The target is a glyoxalase from Bacteroidota, and the binder is a 79-residue miniprotein.

Target sequence: MNMKVNGILESALYFDDIEEAASFYKNLFDFETLIQNERLIALNIADKQVLLLFKKESSLSPITLPGGGIIPPHDGSGPVHIAFSISSDSYDDWLTRLANHHIETESTVEFNEGRSIYFRDPGNHLVELATPGIWKGLD

Starting binder sequence: QEDDEELTEEDVRIVYRLMERLKQSGVSEEIRRQIDQFERNLNKALAKGNEQMVRTLIVLFYEVFADAFSNEDFQFLFQ

Structure prediction before any mutation:
Amino acid sequence: MNMKVNGILESALYFDDIEEAASFYKNLFDFETLIQNERLIALNIADKQVLLLFKKESSLSPITLPGGGIIPPHDGSGPVHIAFSISSDSYDDWLTRLANHHIETESTVEFNEGRSIYFRDPGNHLVELATPGIWKGLD
Amino acid sequence: QEDDEELTEEDVRIVYRLMERLKQSGVSEEIRRQIDQFERNLNKALAKGNEQMVRTLIVLFYEVFADAFSNEDFQFLFQ
């Protein structure tokens, strides 16, 4: 009964300039900063998940936590892909918001019962906004 | 860990004490602002009963500020 995950808690994206990346995500999505330093900026997604914006090549050594726990090294490059869910009735509002923020919509897709909007962030990562219905059986 | 809520309460207490030590240590205004921002976020998660976010914030705090504390700071707080 206790061998189930509860979902994705954190997603990590890597950038050369994390202040620029944070400005992009905060201005577009109204995410709030949870905590930051020179190496990472953590953004709150709907009080449920965390978007971690890491400076590239800044986590290549382990971090020892109080009590002796170790966070192993990690890094990433791009472009990679991330998707955020949106409601079906907000789809057109998101197209308008992207235009108002001067963000080019690179593609839109209709698949199954859902729709997706694709664009790029400052690190050239592929960002998707997806309504329900893209994945059968998922809300 | 069967006592996740009890451990979280202990870790929350420790994090508040660490934040106070950081603010008293003469950190820059930027770092102080970042600590105050984090404290507001922790307070908000606690007030909402969002235990998963609280635990996430605790780990993030340590990850961000691990280098700011000496071994003496950690020994004091974990005794």

Every structure here is computed, and every change in binding is a model's prediction, not something anyone has observed.

Take the starting binder as the reference and make one mutation in its helix 2, Ala45 to Phe. Would you tag the variant better, worse or a tie? Better, the model predicts, so Phe45 joins the reference. Ala45 has no steady contact with the target, while Phe45 rests against the target's Asp47, in a loop. The binder's Met53 also picks up the target's Lys48. A likely reason is size: the large ring covers surface that the small alanine leaves bare.

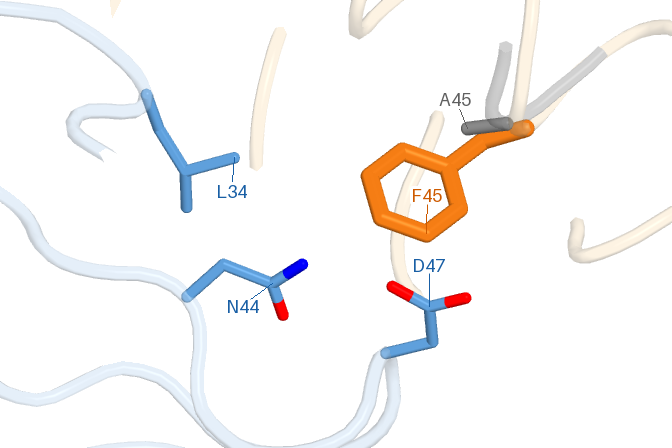
Ala45 to Phe, with the old side chain in gray, the new one in orange and target residues Leu34, Asn44 and Asp47 in blue. Dashes in these pictures mark polar contacts in a single prediction; the description keeps to bonds found in a majority of the models.

Now consider Gln37 to Glu, also in helix 2. Is the variant likely to gain or lose affinity for the target? Likely neither; the predicted affinity about holds, and the reference keeps Gln37. Both side chains sit against the target's Thr33. The two are nearly the same size, and the added negative charge seems to matter little here.

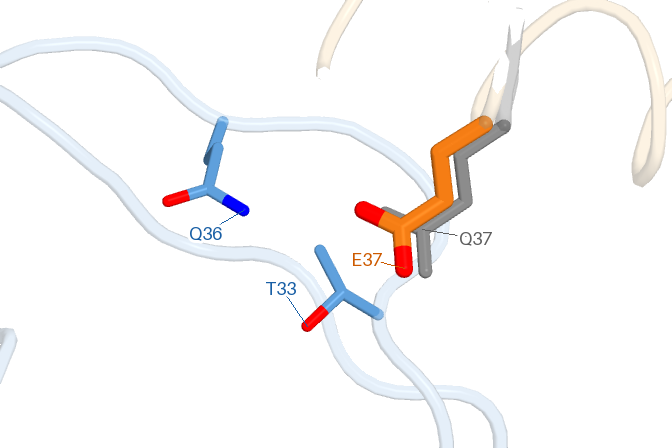
Gln37 to Glu beside target residues Thr33 and Gln36.

Move to helix 3 and change Leu60 to Ile. Is this a worse binder than the reference? Yes, it is predicted to bind worse, and Leu60 stays. The puzzle is that Ile60 still lies against the target's Ile35 and even adds Ala42. Leucine and isoleucine are equally greasy and equal in size, differing only in where they branch, so these contacts don't explain the loss.

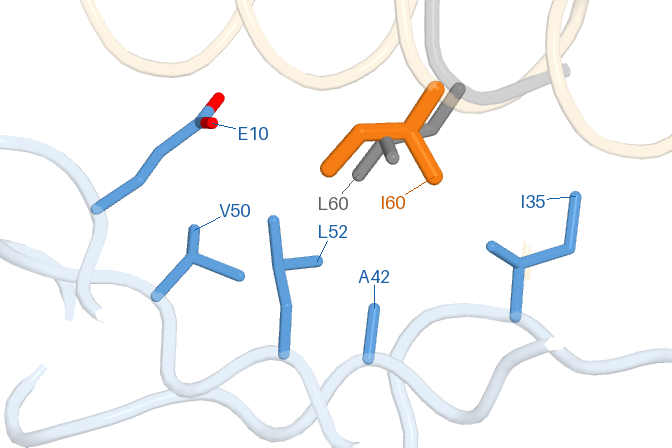
Leu60 to Ile, with target residues Glu10, Ile35, Ala42, Val50 and Leu52.

Weaker or stronger: the binder with Met53 to Val, in helix 3? Weaker, by prediction, so the reference keeps Met53. Methionine rests on the target's Asp47, Lys48 and Val50. Valine only grazes Leu9, Asp47 and Lys48. Elsewhere, the binder's Thr56 gains a hydrogen bond to the target's Glu10 and Leu60 reaches Leu52, while Phe61 loses Ile35. The shorter side chain probably cannot fill the space methionine fills, and the gains don't make up for it.

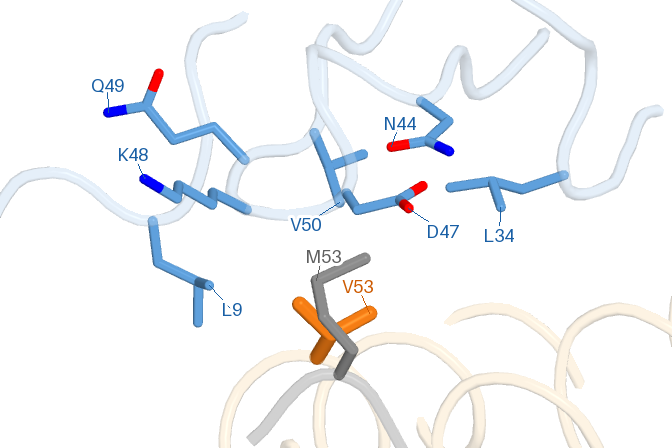
Met53 to Val, with target residues Leu9, Leu34, Asn44, Asp47, Lys48, Gln49 and Val50.

Return to position 45, now phenylalanine, and change Phe45 to Glu. What is your best estimate: does this strengthen, weaken or preserve binding? It weakens it, and by a large margin in the model's estimate; Phe45 stays. The ring's contact with the target's Asp47 gives way to a negative charge close to another negative charge. The binder's Lys44 also loses its salt bridge with that same aspartate. Repulsion between like charges is the natural inference.

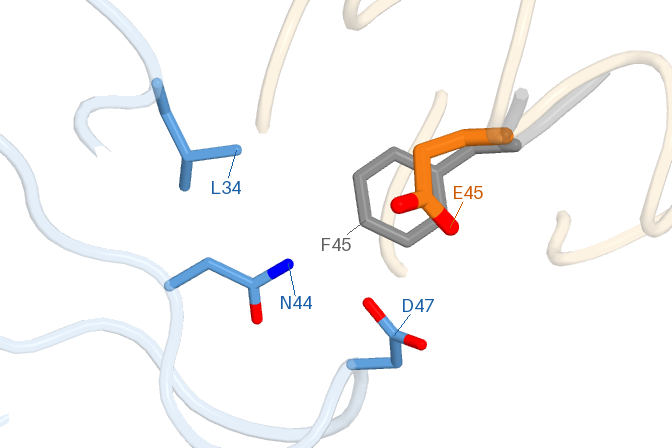
Phe45 to Glu near target residues Leu34, Asn44 and Asp47.

The next round makes two mutations in helix 3, Leu60 to Pro and Tyr62 to Phe. Better, worse or a tie? Far worse, the model predicts, and neither is kept. Pro60 has only a faint touch on the target's Ile35, where Leu60 had a firm contact. Phe62 still sits against Pro66, as Tyr62 did. New contacts appear around them: Phe45 with Leu34, Gln52 with the backbone of Lys48, and Thr56 with Leu9. Proline tends to disrupt helices, which makes it the likelier culprit, though the pair is never split.

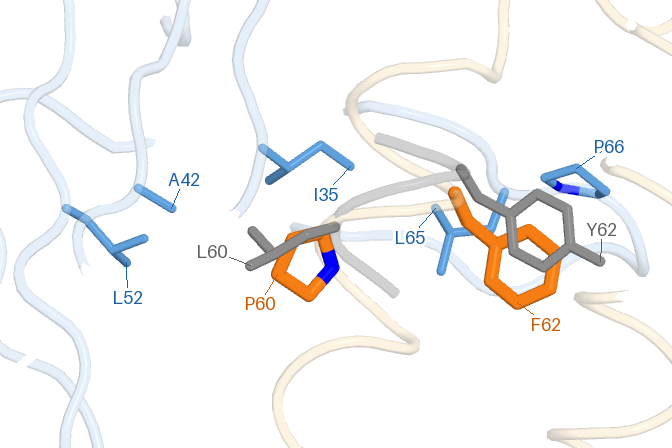
Leu60 to Pro and Tyr62 to Phe, with target residues Ile35, Ala42, Leu52, Leu65 and Pro66.

Two mutations in helix 2 follow, Gln34 to His and Leu42 to Phe. Is this variant likely to gain or lose affinity? Likely to gain, according to the model, so His34 and Phe42 both enter the reference. The contacts say little about why. His34 rests on the target's Gln36 just as Gln34 did, and position 42 has no steady contact with the target before or after. Nor can the gain be assigned to either mutation alone.

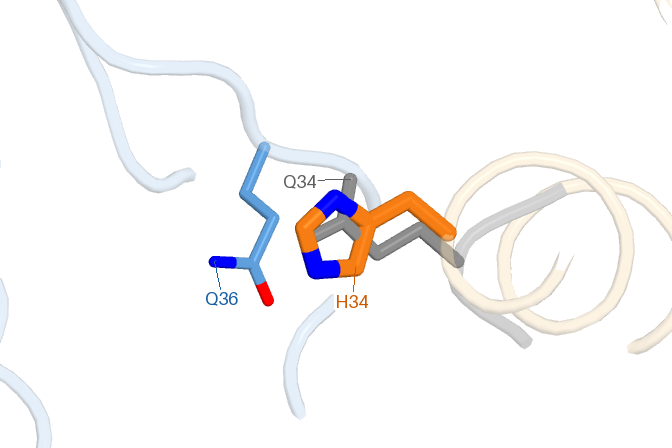
Gln34 to His beside target residue Gln36.

In helix 3, pair Met53 to Ser with Glu63 to Gln. Is the result a worse binder than the reference? Yes, much worse by prediction, and both original residues stay. Ser53 merely brushes the target's Asp47, losing Lys48 and Val50. Gln63 gives up the salt bridge with Arg39 and the contact with Leu40, though it stays against Ile71 and its backbone hydrogen-bonds to Arg39. The binder's Asn50 also drops its hydrogen bond to the backbone of Asp47. A small side chain at 53 and a missing charge at 63 could each hurt; this round cannot separate them.

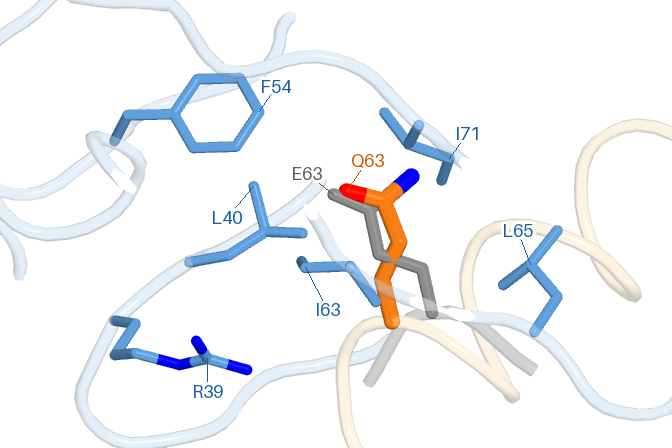
Glu63 to Gln, with target residues Arg39, Leu40, Phe54, Ile63, Leu65 and Ile71.

Weaker or stronger: the binder with Tyr62 to Leu and Phe65 to Tyr, both in helix 3? Neither, as modelled, and the reference is unchanged. Leu62 keeps the contact with the target's Pro66, so another greasy side chain appears to serve there. Position 65 touches Ile35 only lightly before and after, with Tyr65 adding an equally light touch on Gln36. The binder's Gln37 gains a hydrogen bond to Gln36, without a predicted benefit overall.

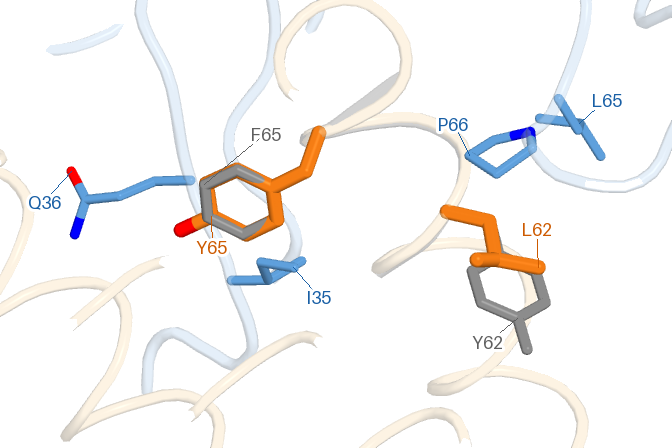
Tyr62 to Leu and Phe65 to Tyr, with target residues Ile35, Gln36, Leu65 and Pro66.

Now join Lys48 to Ile, in helix 2, with Glu63 to Asp, in helix 3. Would you estimate that binding is strengthened, weakened or preserved? Preserved, by the model's estimate, and neither mutation is carried forward. Ile48 loses the salt bridge that Lys48 makes with the target's Asp47 and finds no steady contact instead. Asp63 keeps the salt bridge with Arg39 and the contact with Ile71, but loses Leu40. Keeping the negative charge at 63 may be what matters there, though one change could also be masking the other.

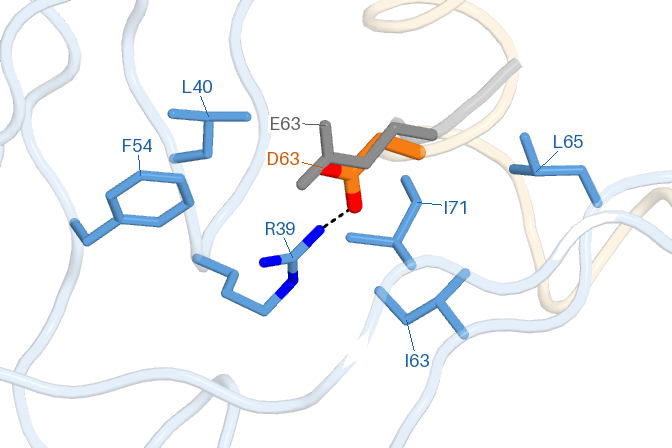
Glu63 to Asp, with target residues Arg39, Leu40, Phe54, Ile63, Leu65 and Ile71.

Next come Phe38 to Tyr, in helix 2, and Gln52 to Asn, at the start of the helix 3 contacts. Tag the variant: better, worse or a tie? Worse, in the model's ranking, so Phe38 and Gln52 remain. Tyr38 still lies against the target's Ile35. Asn52, one carbon shorter than glutamine, loses Leu9 and has no steady contact left. The binder's Glu63 shifts too, adding a backbone hydrogen bond to Arg39 while losing its packing there. The lost reach at 52 is a plausible cause, not an isolated one.

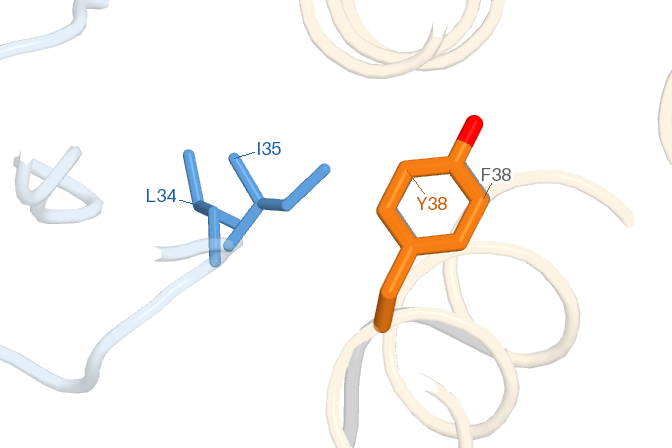
Phe38 to Tyr beside target residues Leu34 and Ile35.

Try tyrosine at two other places: Phe45 to Tyr in helix 2 and Phe78 to Tyr in the loop near the binder's end. Is affinity likely to be gained or lost? Likely lost, the model suggests, and both phenylalanines stay. Tyr45 gains hydrogen bonds to the target's Asn44 and Asp47 and still rests on Asp47, but it leaves Leu34. Tyr78 has only a slight touch on Pro66, where Phe78 sat firmly. Adding a polar group may suit these greasy contacts poorly, though which position costs more is unknown.

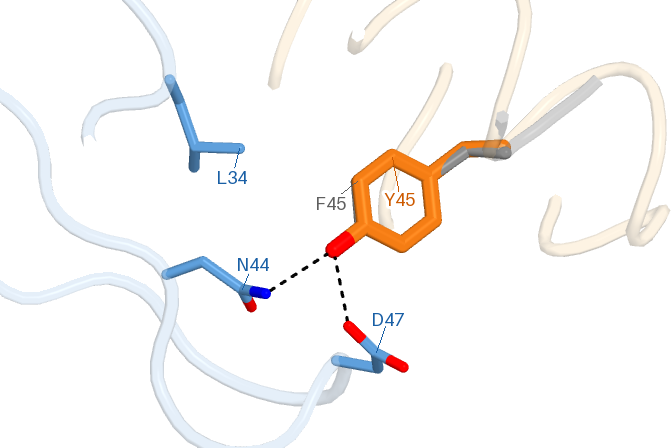
Phe45 to Tyr, with target residues Leu34, Asn44 and Asp47.

Gln37 to Glu returns, this time alongside Thr56 to Val in helix 3. Is this binder worse than the reference? No, it is predicted to bind about the same, and neither mutation is adopted. Glu37 stays against the target's Thr33 and adds a hydrogen bond to Gln36. Val56 settles on Leu9, where Thr56 only skimmed Leu9, Glu10 and Val50. The new contacts look favorable, yet they bring no predicted gain.

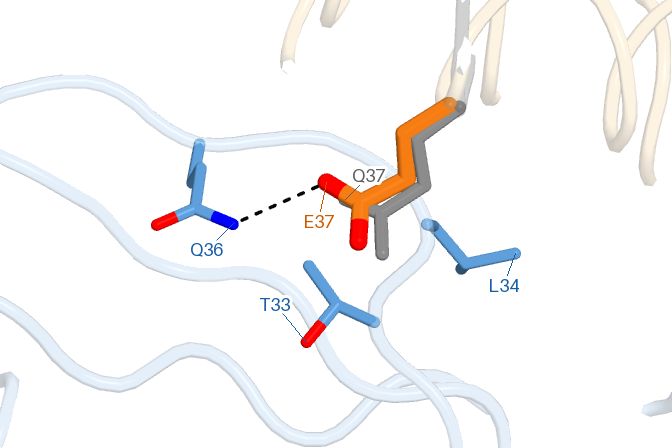
Gln37 to Glu, with target residues Thr33, Leu34 and Gln36.

Weaker or stronger: the binder with Ala66 to Gly, in helix 3? Neither, by prediction, and Ala66 stays. The alanine has just a light touch on the target's Ile63 and Thr64, and glycine has no steady contact at all. With so little there to lose, a tie is unsurprising.

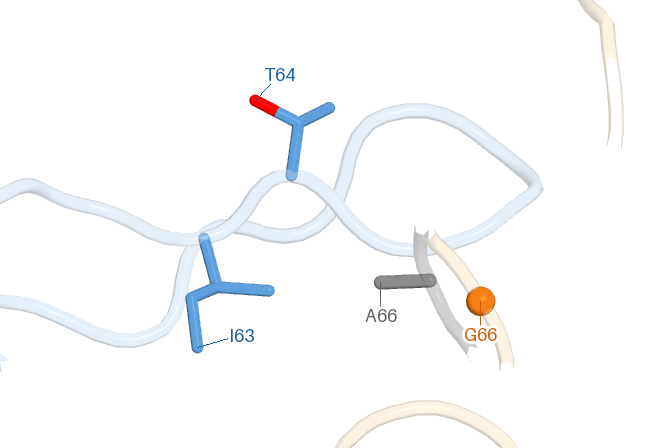
Ala66 to Gly near target residues Ile63 and Thr64.

Position 53 comes up again, with Met53 to Gln alone. Does this strengthen, weaken or preserve binding, at your best estimate? It weakens it greatly, the model estimates, and Met53 holds its place. Gln53 still rests on the target's Asp47 and Lys48 but loses Val50. Glutamine is about as long as methionine but polar, so the likely cost is a poorer match for greasy Val50.

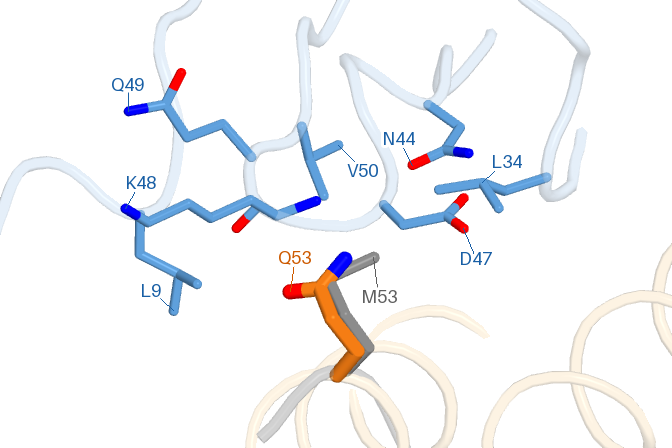
Met53 to Gln, with target residues Leu9, Leu34, Asn44, Asp47, Lys48, Gln49 and Val50.

Combine Arg21 to Leu, in helix 1, with Val59 to Arg, in helix 3. Better, worse or a tie? Better, as predicted, and both mutations join the reference. Val59 has no steady contact with the target, whereas Arg59 forms a salt bridge with Glu10. Position 21 has no steady contact either way. The new pairing of opposite charges is the likely source of the gain, but the two mutations are not tested apart.

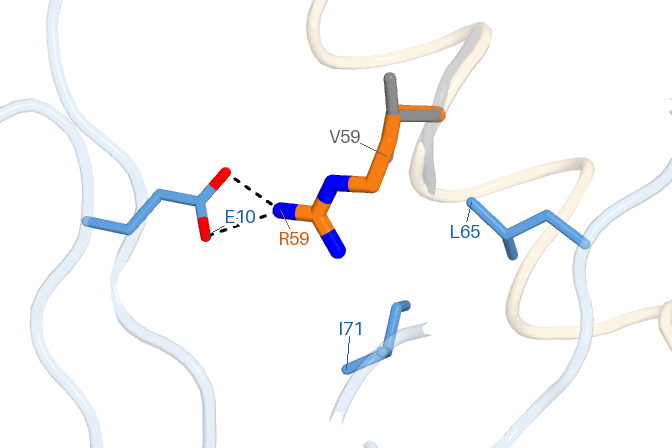
Val59 to Arg, with target residues Glu10, Leu65 and Ile71.

Against this updated reference, make Thr56 to Val on its own. Is the variant likely to gain or lose affinity? Likely neither; the model has affinity holding, and Thr56 stays. Val56 again trades light touches on the target's Leu9, Glu10 and Val50 for a firmer contact with Leu9. The exchange seems to balance out.

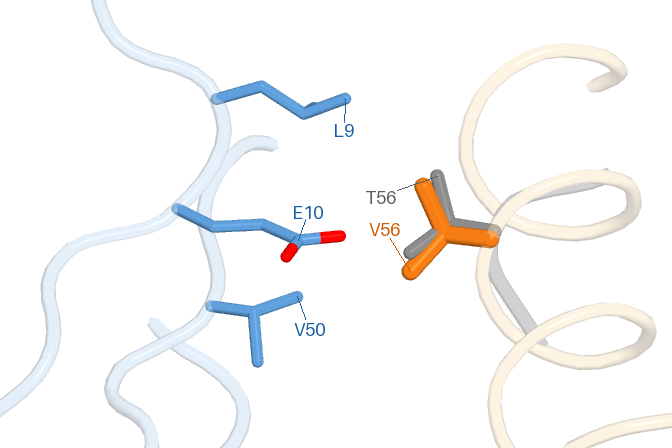
Thr56 to Val, with target residues Leu9, Glu10 and Val50.

The overall best design is therefore the starting binder with Arg21 to Leu, Gln34 to His, Leu42 to Phe, Ala45 to Phe and Val59 to Arg. It is predicted to bind far better than the start, through a confidently modelled interface.

Final binder sequence: QEDDEELTEEDVRIVYRLMELLKQSGVSEEIRRHIDQFERNFNKFLAKGNEQMVRTLIRLFYEVFADAFSNEDFQFLFQ

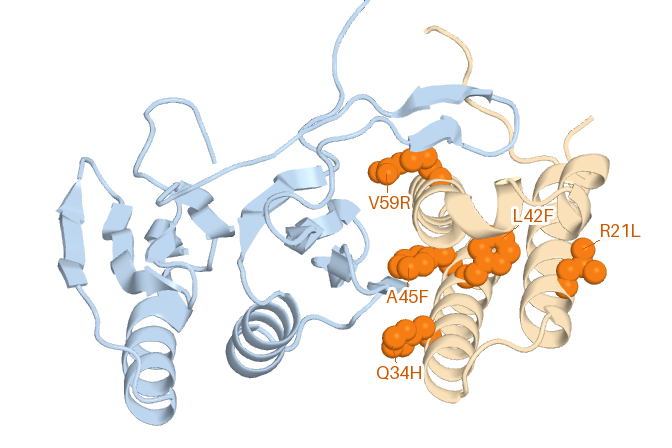
The whole final complex, with the target in pale blue, the binder in pale orange and the side chains that differ from the start as orange spheres.

What, then, does this target want from a binder? The predictions favor two helices laid against its strands, with greasy side chains at the center. Position 53 is the most clearly tested: it favors methionine, long and greasy, over short valine or polar glutamine, and serine also fares badly in a pair. Position 60 favors leucine over isoleucine, for reasons the contacts leave open, and proline there is best avoided.

Near the target's Asp47, position 45 favors a large aromatic. Phenylalanine beats alanine, glutamate is strongly disfavored, and tyrosine loses in company with a change at 78. Lysines at 44 and 48 suit the same aspartate, although losing the one at 48 is tolerated in a pair. Position 59 probably wants a positive charge to meet Glu10, and position 63 a negative one to meet Arg39, with both lessons resting on paired mutations. Keeping Phe38, Gln52 and Phe78 is the cautious choice for the same reason.

Other places are forgiving. Gln or Glu at 37, Thr or Val at 56, and Ala or Gly at 66 are all predicted to do about equally well. The broader lesson is that a new contact is not automatically a gain: match size, greasiness and charge to the target residue opposite, and keep negative charge away from Asp47.